Changing a minibinder against HpaR, residue by residue

The target is HpaR, the homoprotocatechuate degradation operon regulator from Meiothermus granaticius: MLTRMWKLMRSLQLEVAPAFEGMGLAHNDHWLLATVDQHPYPTEIVNATKFPAPTVSQMLKRLETLGLVKRSLDPNDLRRYRFDLTEQGRQTNELGRQLMEKAIGKRLSRLEAHEQQELIWLLDRMIAEPLPAKE

The starting design is a 73-residue minibinder: SEPPSASGVTRKDLRAMVKIARKEAKKKGLDKHPDIKEFINALEAAVNNAGADQYDDPLFAYRFLIAMLELLA

Backbone model:
Amino acid sequence: MLTRMWKLMRSLQLEVAPAFEGMGLAHNDHWLLATVDQHPYPTEIVNATKFPAPTVSQMLKRLETLGLVKRSLDPNDLRRYRFDLTEQGRQTNELGRQLMEKAIGKRLSRLEAHEQQELIWLLDRMIAEPLPAKE
Amino acid sequence: SEPPSASGVTRKDLRAMVKIARKEAKKKGLDKHPDIKEFINALEAAVNNAGADQYDDPLFAYRFLIAMLELLA
């Protein structure tokens, strides 16, 4: 299972990498850009990704240099920064999402319609929230 | 000392991620899983062998591994 999932995800990454390079992006830049859209605070990004805090800081600085994100003080807590997508960042995030969806669509098109529905159903069952932890 | 990649990520940073991956696997009870062990060992080998222009591959592998540990836990 794990090896098959890795091969699939790796194949998607390899397919979209040239288009990301044409946009001046590594594929990890787009992933982090999408992550910032959901988690504007660096501490949230660290918790969500398990990346070390210094690594998150370096990668955010790169996105800022590329003009894709903008940092500001949180208006509700002036002791911390938040990151927001610029207009260029939002457009780049949407283009990257479309590239990934197209690459996924190519893989799905190898399957019959009933196989696609079964795959979706099985994936939804795997993604379902875990049972509550015992206290 | 090896120069950082374009993203500023260093080999030291990537080695720290390998340590985090082992800790997360152990915390989730997956450190003995044969496929997880093999993947982490391959990640460590990739980190040790990558040049600075190749750090995006181990970064992607780390992202995949963390997501799988959360899914399998």

The target's site includes a largely hydrophobic helical patch (L2, M5, W6 and M9, with R10 alongside), a middle region around H27, N28 and W31, and a loop carrying K50, F51 and P52. The binder's third helix reaches all three, while its first helix meets the loop and its second meets the patch.

All structures and outcomes here are computed predictions, not experimental measurements. Each mutant is made from, and compared with, the best design so far, called the reference.

1. This mutant combines I20E and D56I. Binder I20 rests against target P52, and binder D56 hydrogen-bonds to target N28. Is the pair predicted to be affinity-enhancing, affinity-reducing or neutral? Result: strongly affinity-reducing in the model. E20 has no stable contact, and I56 trades the N28 bonds for packing against target R10, which loses its salt bridge to binder D57. Either change could be responsible, since each abandons chemistry that suits its original partner.

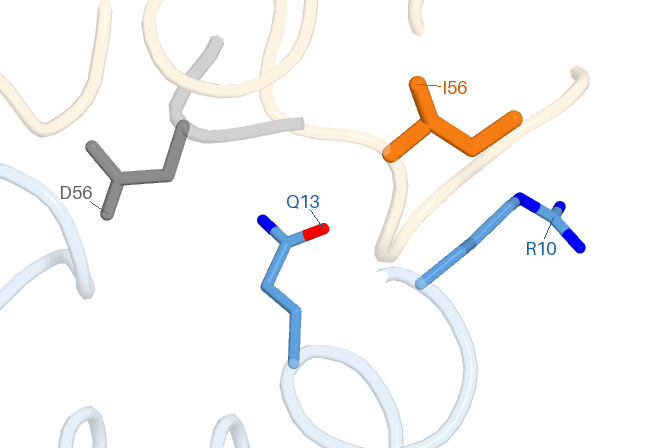
D56I near target R10 and Q13, with the old binder laid onto the new pose; the old side chain is gray, the new one orange and target residues blue. Here and below, any dashes link polar atoms that lie close in one sampled model; the text counts only contacts that most of the models share.

2. K28H changes a residue in the binder's first helix that has no regular contact with the target. Does it raise predicted binding? Result: it doesn't; predicted binding is about flat. H28 also stays clear of the target, which probably explains the indifference. Binder K27 now lies near target K50, a meeting of positive charges with no evident net cost.

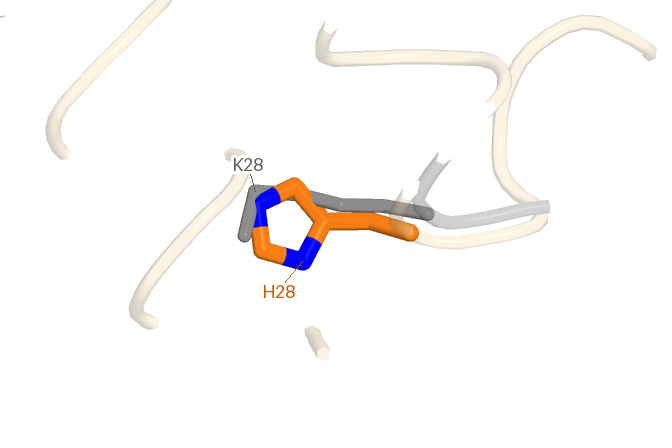
K28H, with no target residue close enough to draw.

3. E24H and Y62R alter two binder residues that lie against target K50. Y62 also hydrogen-bonds to that residue's backbone and touches target F51. Is the pair harmful or helpful to the modelled complex? Result: very harmful, by prediction. The mutant cannot be placed reliably on the target, so its contacts are unknown. A lost grip on the loop is plausible, but the two changes cannot be separated.

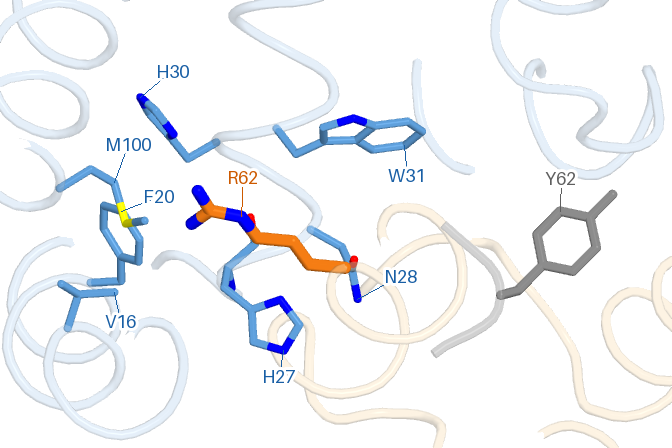
Y62R, with the mutant laid onto the earlier design's pose, and target V16, F20, H27, N28, H30, W31 and M100.

4. P4Q replaces a proline in the binder's opening loop that has no lasting target contact. Does it bring about stronger predicted binding than the reference? Result: no; predicted binding roughly matches the reference. Q4 finds no partner either. Binder D56 loses a hydrogen bond to target N28, apparently at little cost.

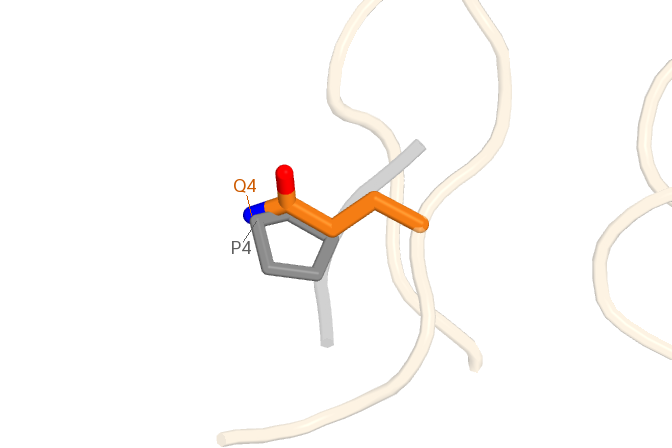
P4Q, with no target residue near enough to show.

5. I20M and D57W come together. Binder I20 touches target P52, and binder D57 forms a salt bridge with target R10. Does the pair enhance predicted affinity, reduce it or leave it alone? Result: predicted affinity drops sharply. W57 lies against target W6 and R10, while M20 holds no stable contact, and binder M17 and E24 lose target T55 and K50, respectively. The new aromatic packing seemingly cannot repay a lost charge pair and a loosened first helix.

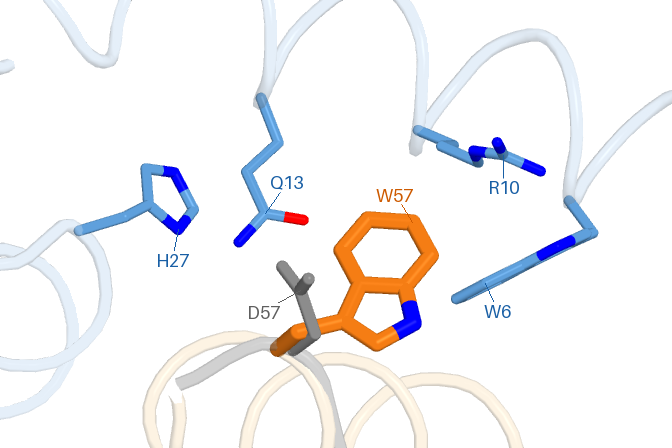
D57W with target W6, R10, Q13 and H27.

6. K28H returns alongside P58L, in the binder's third helix. Neither original residue consistently touches the target. Does the pair raise predicted binding? Result: it does, in the model, and this mutant becomes the reference. Neither new residue engages the target, binder K27 again approaches target K50, and a hydrogen bond from binder D56 to target N28 disappears, so contacts don't explain the gain. K28H alone is neutral, which points to P58L, by itself or with H28. Leucine may steady the main binding helix better than proline.

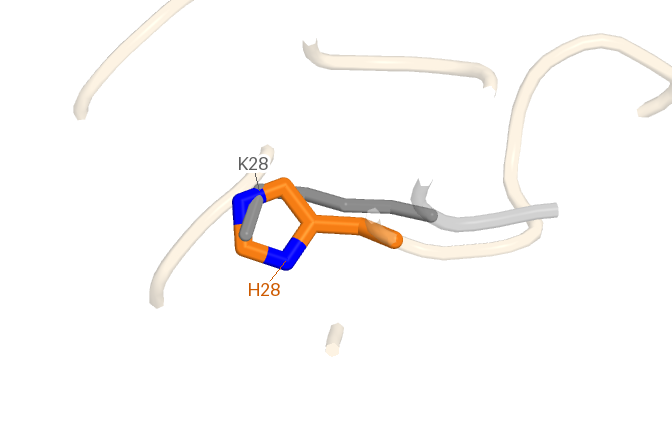
K28H, with no target residue within drawing distance.

7. I20W and L59F enlarge two hydrophobic binder residues. I20 meets target P52, while L59 sits against target N28, F51 and M59. Is the extra bulk harmful or helpful to the complex? Result: predicted to be very harmful. W20 reaches target K50, F51 and P52, and F59 keeps leucine's partners, but binder Y62 loses its packing against K50. One or both larger side chains may crowd the loop.

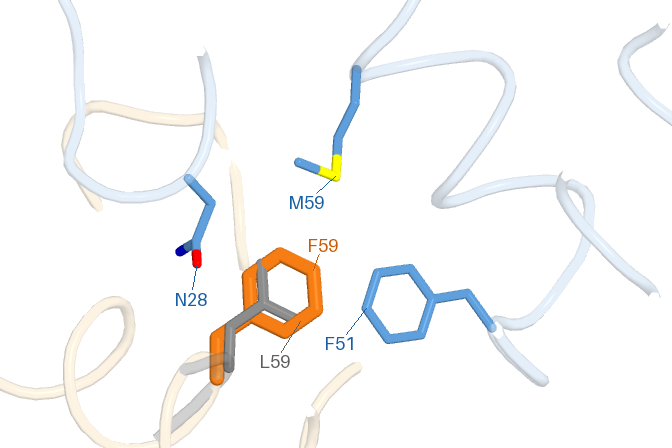
L59F with target N28, F51 and M59.

8. G8S changes a binder loop residue that grazes target Q58, and E24P changes a first-helix residue that leans on target K50. Does the pair give stronger predicted binding than the reference? Result: no, predicted binding weakens greatly. S8 only brushes target Q58 and R62, and P24 loses the K50 contact. Proline inside a helix is the likelier culprit because it interrupts backbone hydrogen bonding, though neither change is tested alone.

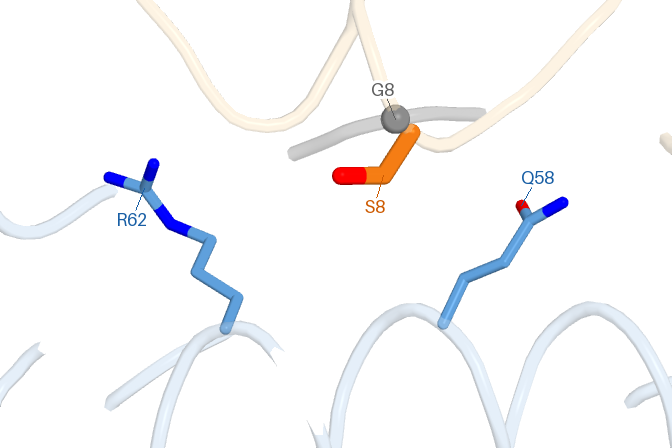
G8S with target Q58 and R62.

9. R11K swaps one positive residue for another in the binder's first helix, at a position without a regular target partner. Is it affinity-enhancing, affinity-reducing or neutral in the model? Result: predicted to be about neutral. K11 also stays off the target, as fits a mild change outside the interface. Binder D13 gains a hydrogen bond to target T55 without evident benefit.

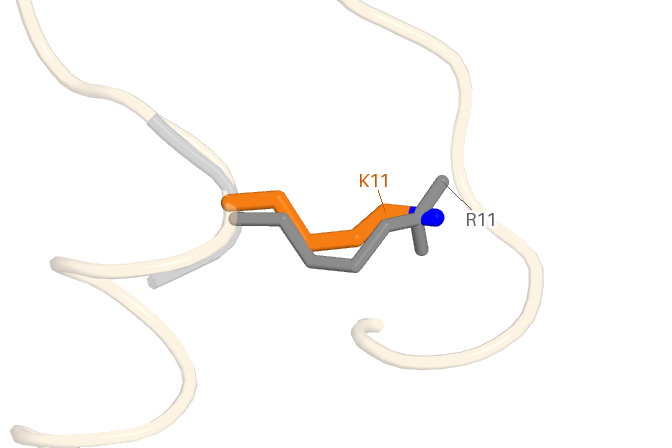
R11K, with no target residue close enough to appear.

10. L69I changes a residue on the binder's third helix that makes no sustained target contact. Does it raise predicted binding? Result: it doesn't; computed binding is essentially flat. I69 remains out of contact, although binder D56 now touches target H27. These similar hydrophobic side chains probably serve equally well here.

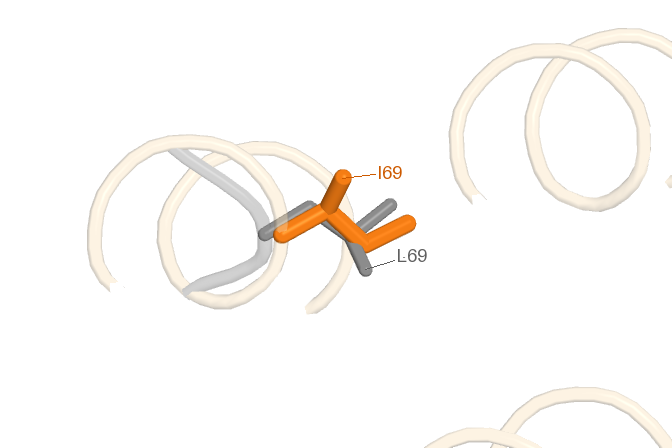
L69I, with no target residue in drawing range.

11. Y62R and F64K replace two binder aromatics with positive residues. Y62 holds target K50 and F51, and F64 nestles among target L2, M5, W6 and M9. Is the pair harmful or helpful to the complex? Result: very harmful in the prediction. No dependable binding arrangement emerges, so new contacts cannot be read. Burying lysine in a hydrophobic patch should be costly, but Y62R, also present in mutant 3, may contribute too.

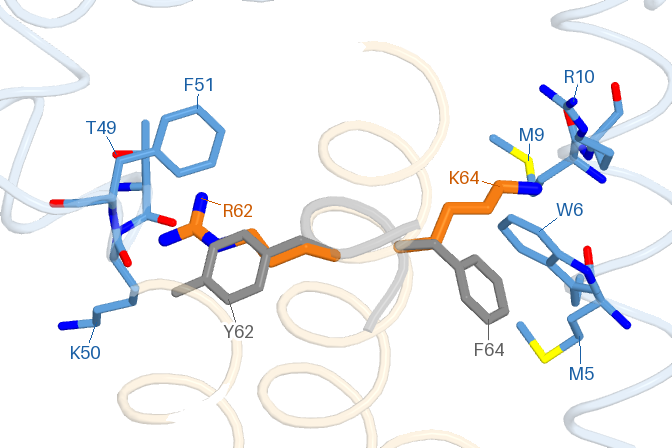
F64K and Y62R, with the mutant laid onto the earlier design's pose, and target M5, W6, M9, R10, T49, K50 and F51.

12. P4Q is tried again, now in a binder carrying K28H and P58L. P4 still has no stable target contact. Does the change bring about stronger predicted binding than the reference? Result: yes, stronger binding is predicted, and this mutant becomes the reference. Q4 lightly touches target Q58, and binder D13 hydrogen-bonds to target T55. That bond also appears in neutral mutant 9, so the contacts explain little. The contrast with mutant 4 suggests that a change's value can depend on the surrounding sequence.

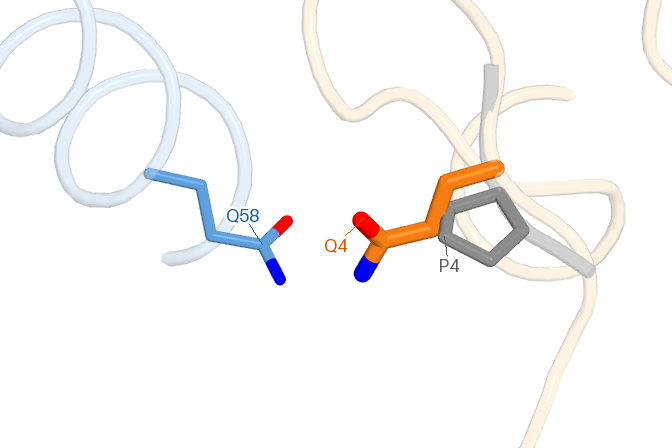
P4Q with target Q58.

13. K23R alters a residue in the binder's first helix with no persistent target contact. Would the model class it as affinity-enhancing, affinity-reducing or neutral? Result: roughly neutral for predicted affinity. R23 finds no target partner either, and keeping the positive charge probably leaves this surface much as it was.

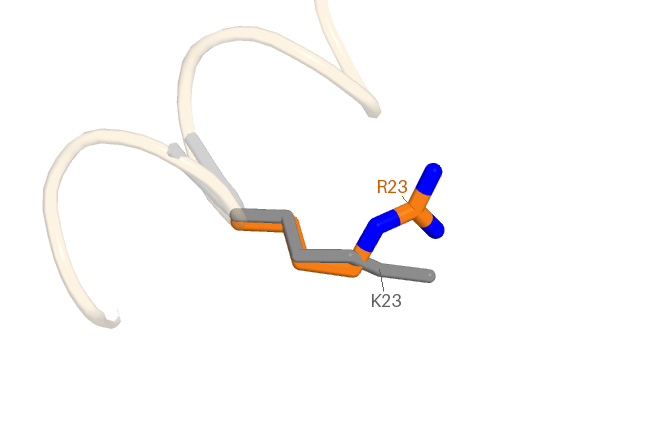
K23R, with no target residue near enough to draw.

14. F39T and R63V shrink two binder residues. F39, on the second helix, touches target W6, while R63 hydrogen-bonds to target N28 and lies against W31 and F51. Does the pair raise predicted binding? Result: it doesn't; it lowers predicted binding greatly. T39 loses W6, and V63 keeps the aromatic neighbours but cannot make the hydrogen bond. Arginine's long stem and polar tip may suit this mixed surface, although the pair doesn't isolate its role.

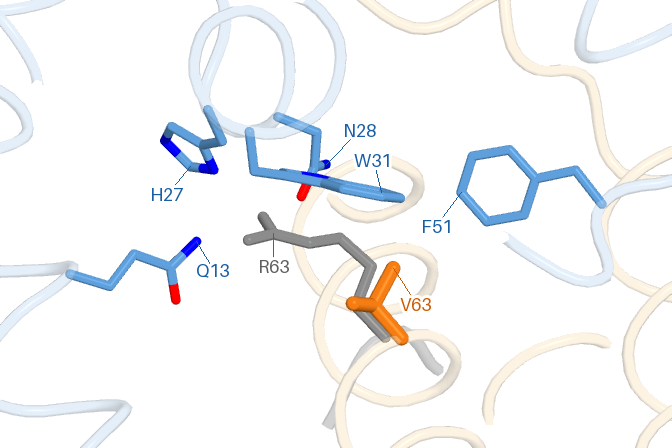
R63V with target Q13, H27, N28, W31 and F51.

15. S5G removes a side chain in the binder's opening loop that has no regular target contact. Is it harmful or helpful to the complex? Result: predicted to be helpful, and this mutant becomes the reference. G5 has no stable contact either, but binder D56 regains its lost hydrogen bond to target N28. Glycine's flexibility may let the loop settle more comfortably, which would make the effect indirect.

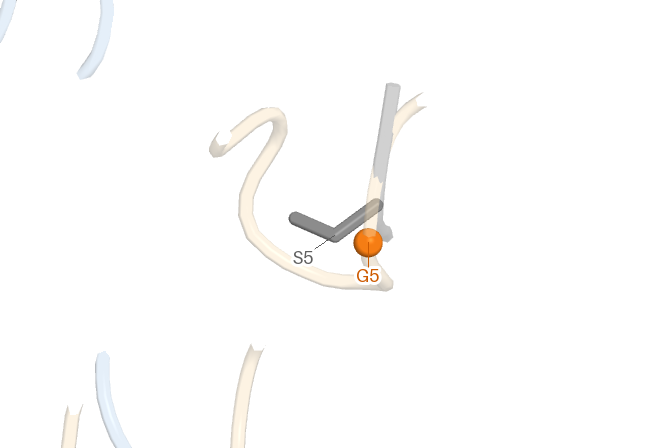
S5G, with no target residue close enough to show.

16. F39L puts leucine in place of the binder ring that rests on target W6. Does it give stronger predicted binding than the reference? Result: no; modelled binding about matches the reference. L39 only skims target L2, binder F64 loses its L2 contact, and binder A16 picks up target P52. The contact between F39 and W6 appears dispensable.

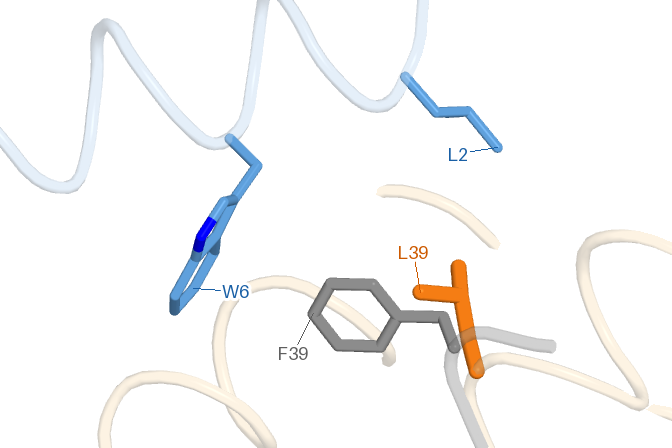
F39L with target L2 and W6.

17. F39K puts a charge at the same binder position, where phenylalanine meets target W6. Is it expected to enhance affinity, reduce it or be neutral? Result: close to neutral in the model. K39 just grazes W6, and binder L72 touches target L2 as binder F64 lets go of it. Tolerance of both leucine and lysine suggests a forgiving edge position, and makes R63V the likelier cause of the loss in mutant 14.

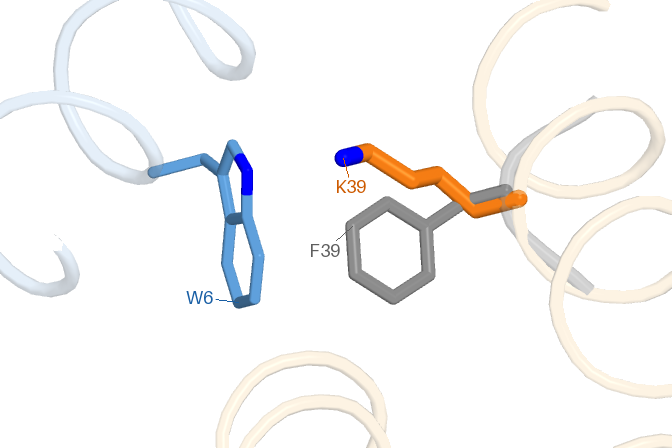
F39K with target W6.

18. D56S changes the binder aspartate that makes both backbone and side-chain hydrogen bonds with target N28. Does it raise predicted binding? Result: it doesn't; predicted binding falls steeply. S56 keeps both kinds of bond, yet binder D13 loses target T55 and binder L59 loses target M59. Hydrogen bonding to N28 is evidently not enough. Aspartate's charge or shape may help position the binder, which would also fit D56I in mutant 1.

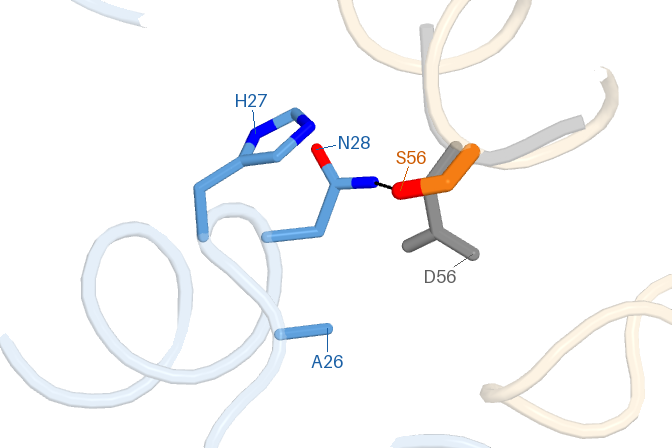
D56S with target A26, H27 and N28.

19. Y62K replaces the binder tyrosine that lies against target K50 and F51 and hydrogen-bonds to the K50 backbone. Is it harmful or helpful to the complex? Result: predicted to be very harmful. K62 bonds to the backbone of target T49 and K50 and still touches F51, but no longer packs against K50. Binder D13 and D35 also lose target T55 and L2, respectively. A flexible positive side chain probably substitutes poorly for a ring beside a lysine, consistent with both Y62R mutants.

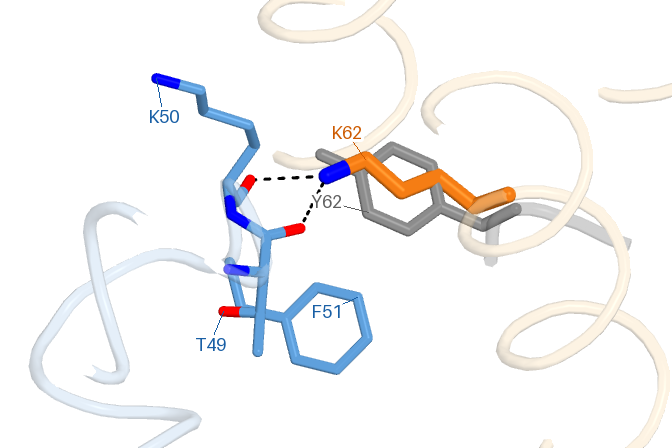
Y62K with target T49, K50 and F51.

The best design overall is mutant 15, which carries P4Q, S5G, K28H and P58L: SEPQGASGVTRKDLRAMVKIARKEAKKHGLDKHPDIKEFINALEAAVNNAGADQYDDLLFAYRFLIAMLELLA

Its predicted binding is far better than that of the starting design, and its interface is modelled with confidence.

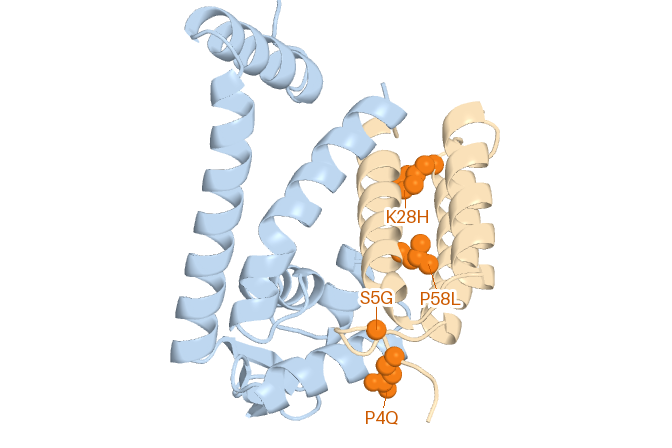
The whole final complex, with the target pale blue, the binder pale orange and side chains that differ from the start as orange spheres.

So what does HpaR want from a binder? The predictions favor a central helix that matches each part of the site. Binder F60 and F64 cover the hydrophobic patch around target W6 and M9, supported by A61 and M68, though this rests mainly on modelled contacts. Binder D56 and R63 offer hydrogen bonds to target N28, and binder D57 pairs its negative charge with target R10. At the target's loop, binder Y62 supplies both a ring and a hydrogen bond, surrounded by E24 and the medium-sized hydrophobic residues M17, I20 and L59. The clearest evidence is for keeping aspartate at 56 and tyrosine at 62, where single changes cause large predicted losses.

The predictions disfavor a positive residue at binder position 62 and serine at 56. With less certainty, because the changes come in pairs, they also argue against lysine at 64, proline at 24, extra bulk at 57 or 59, shortening R63 and replacing I20. Position 39 accepts leucine or lysine, and 11, 23 and 69 accept conservative swaps. The favored changes all lie at positions with little or no direct target contact, so the predictions support preserving the interface side chains while adjusting the loop and helices that present them.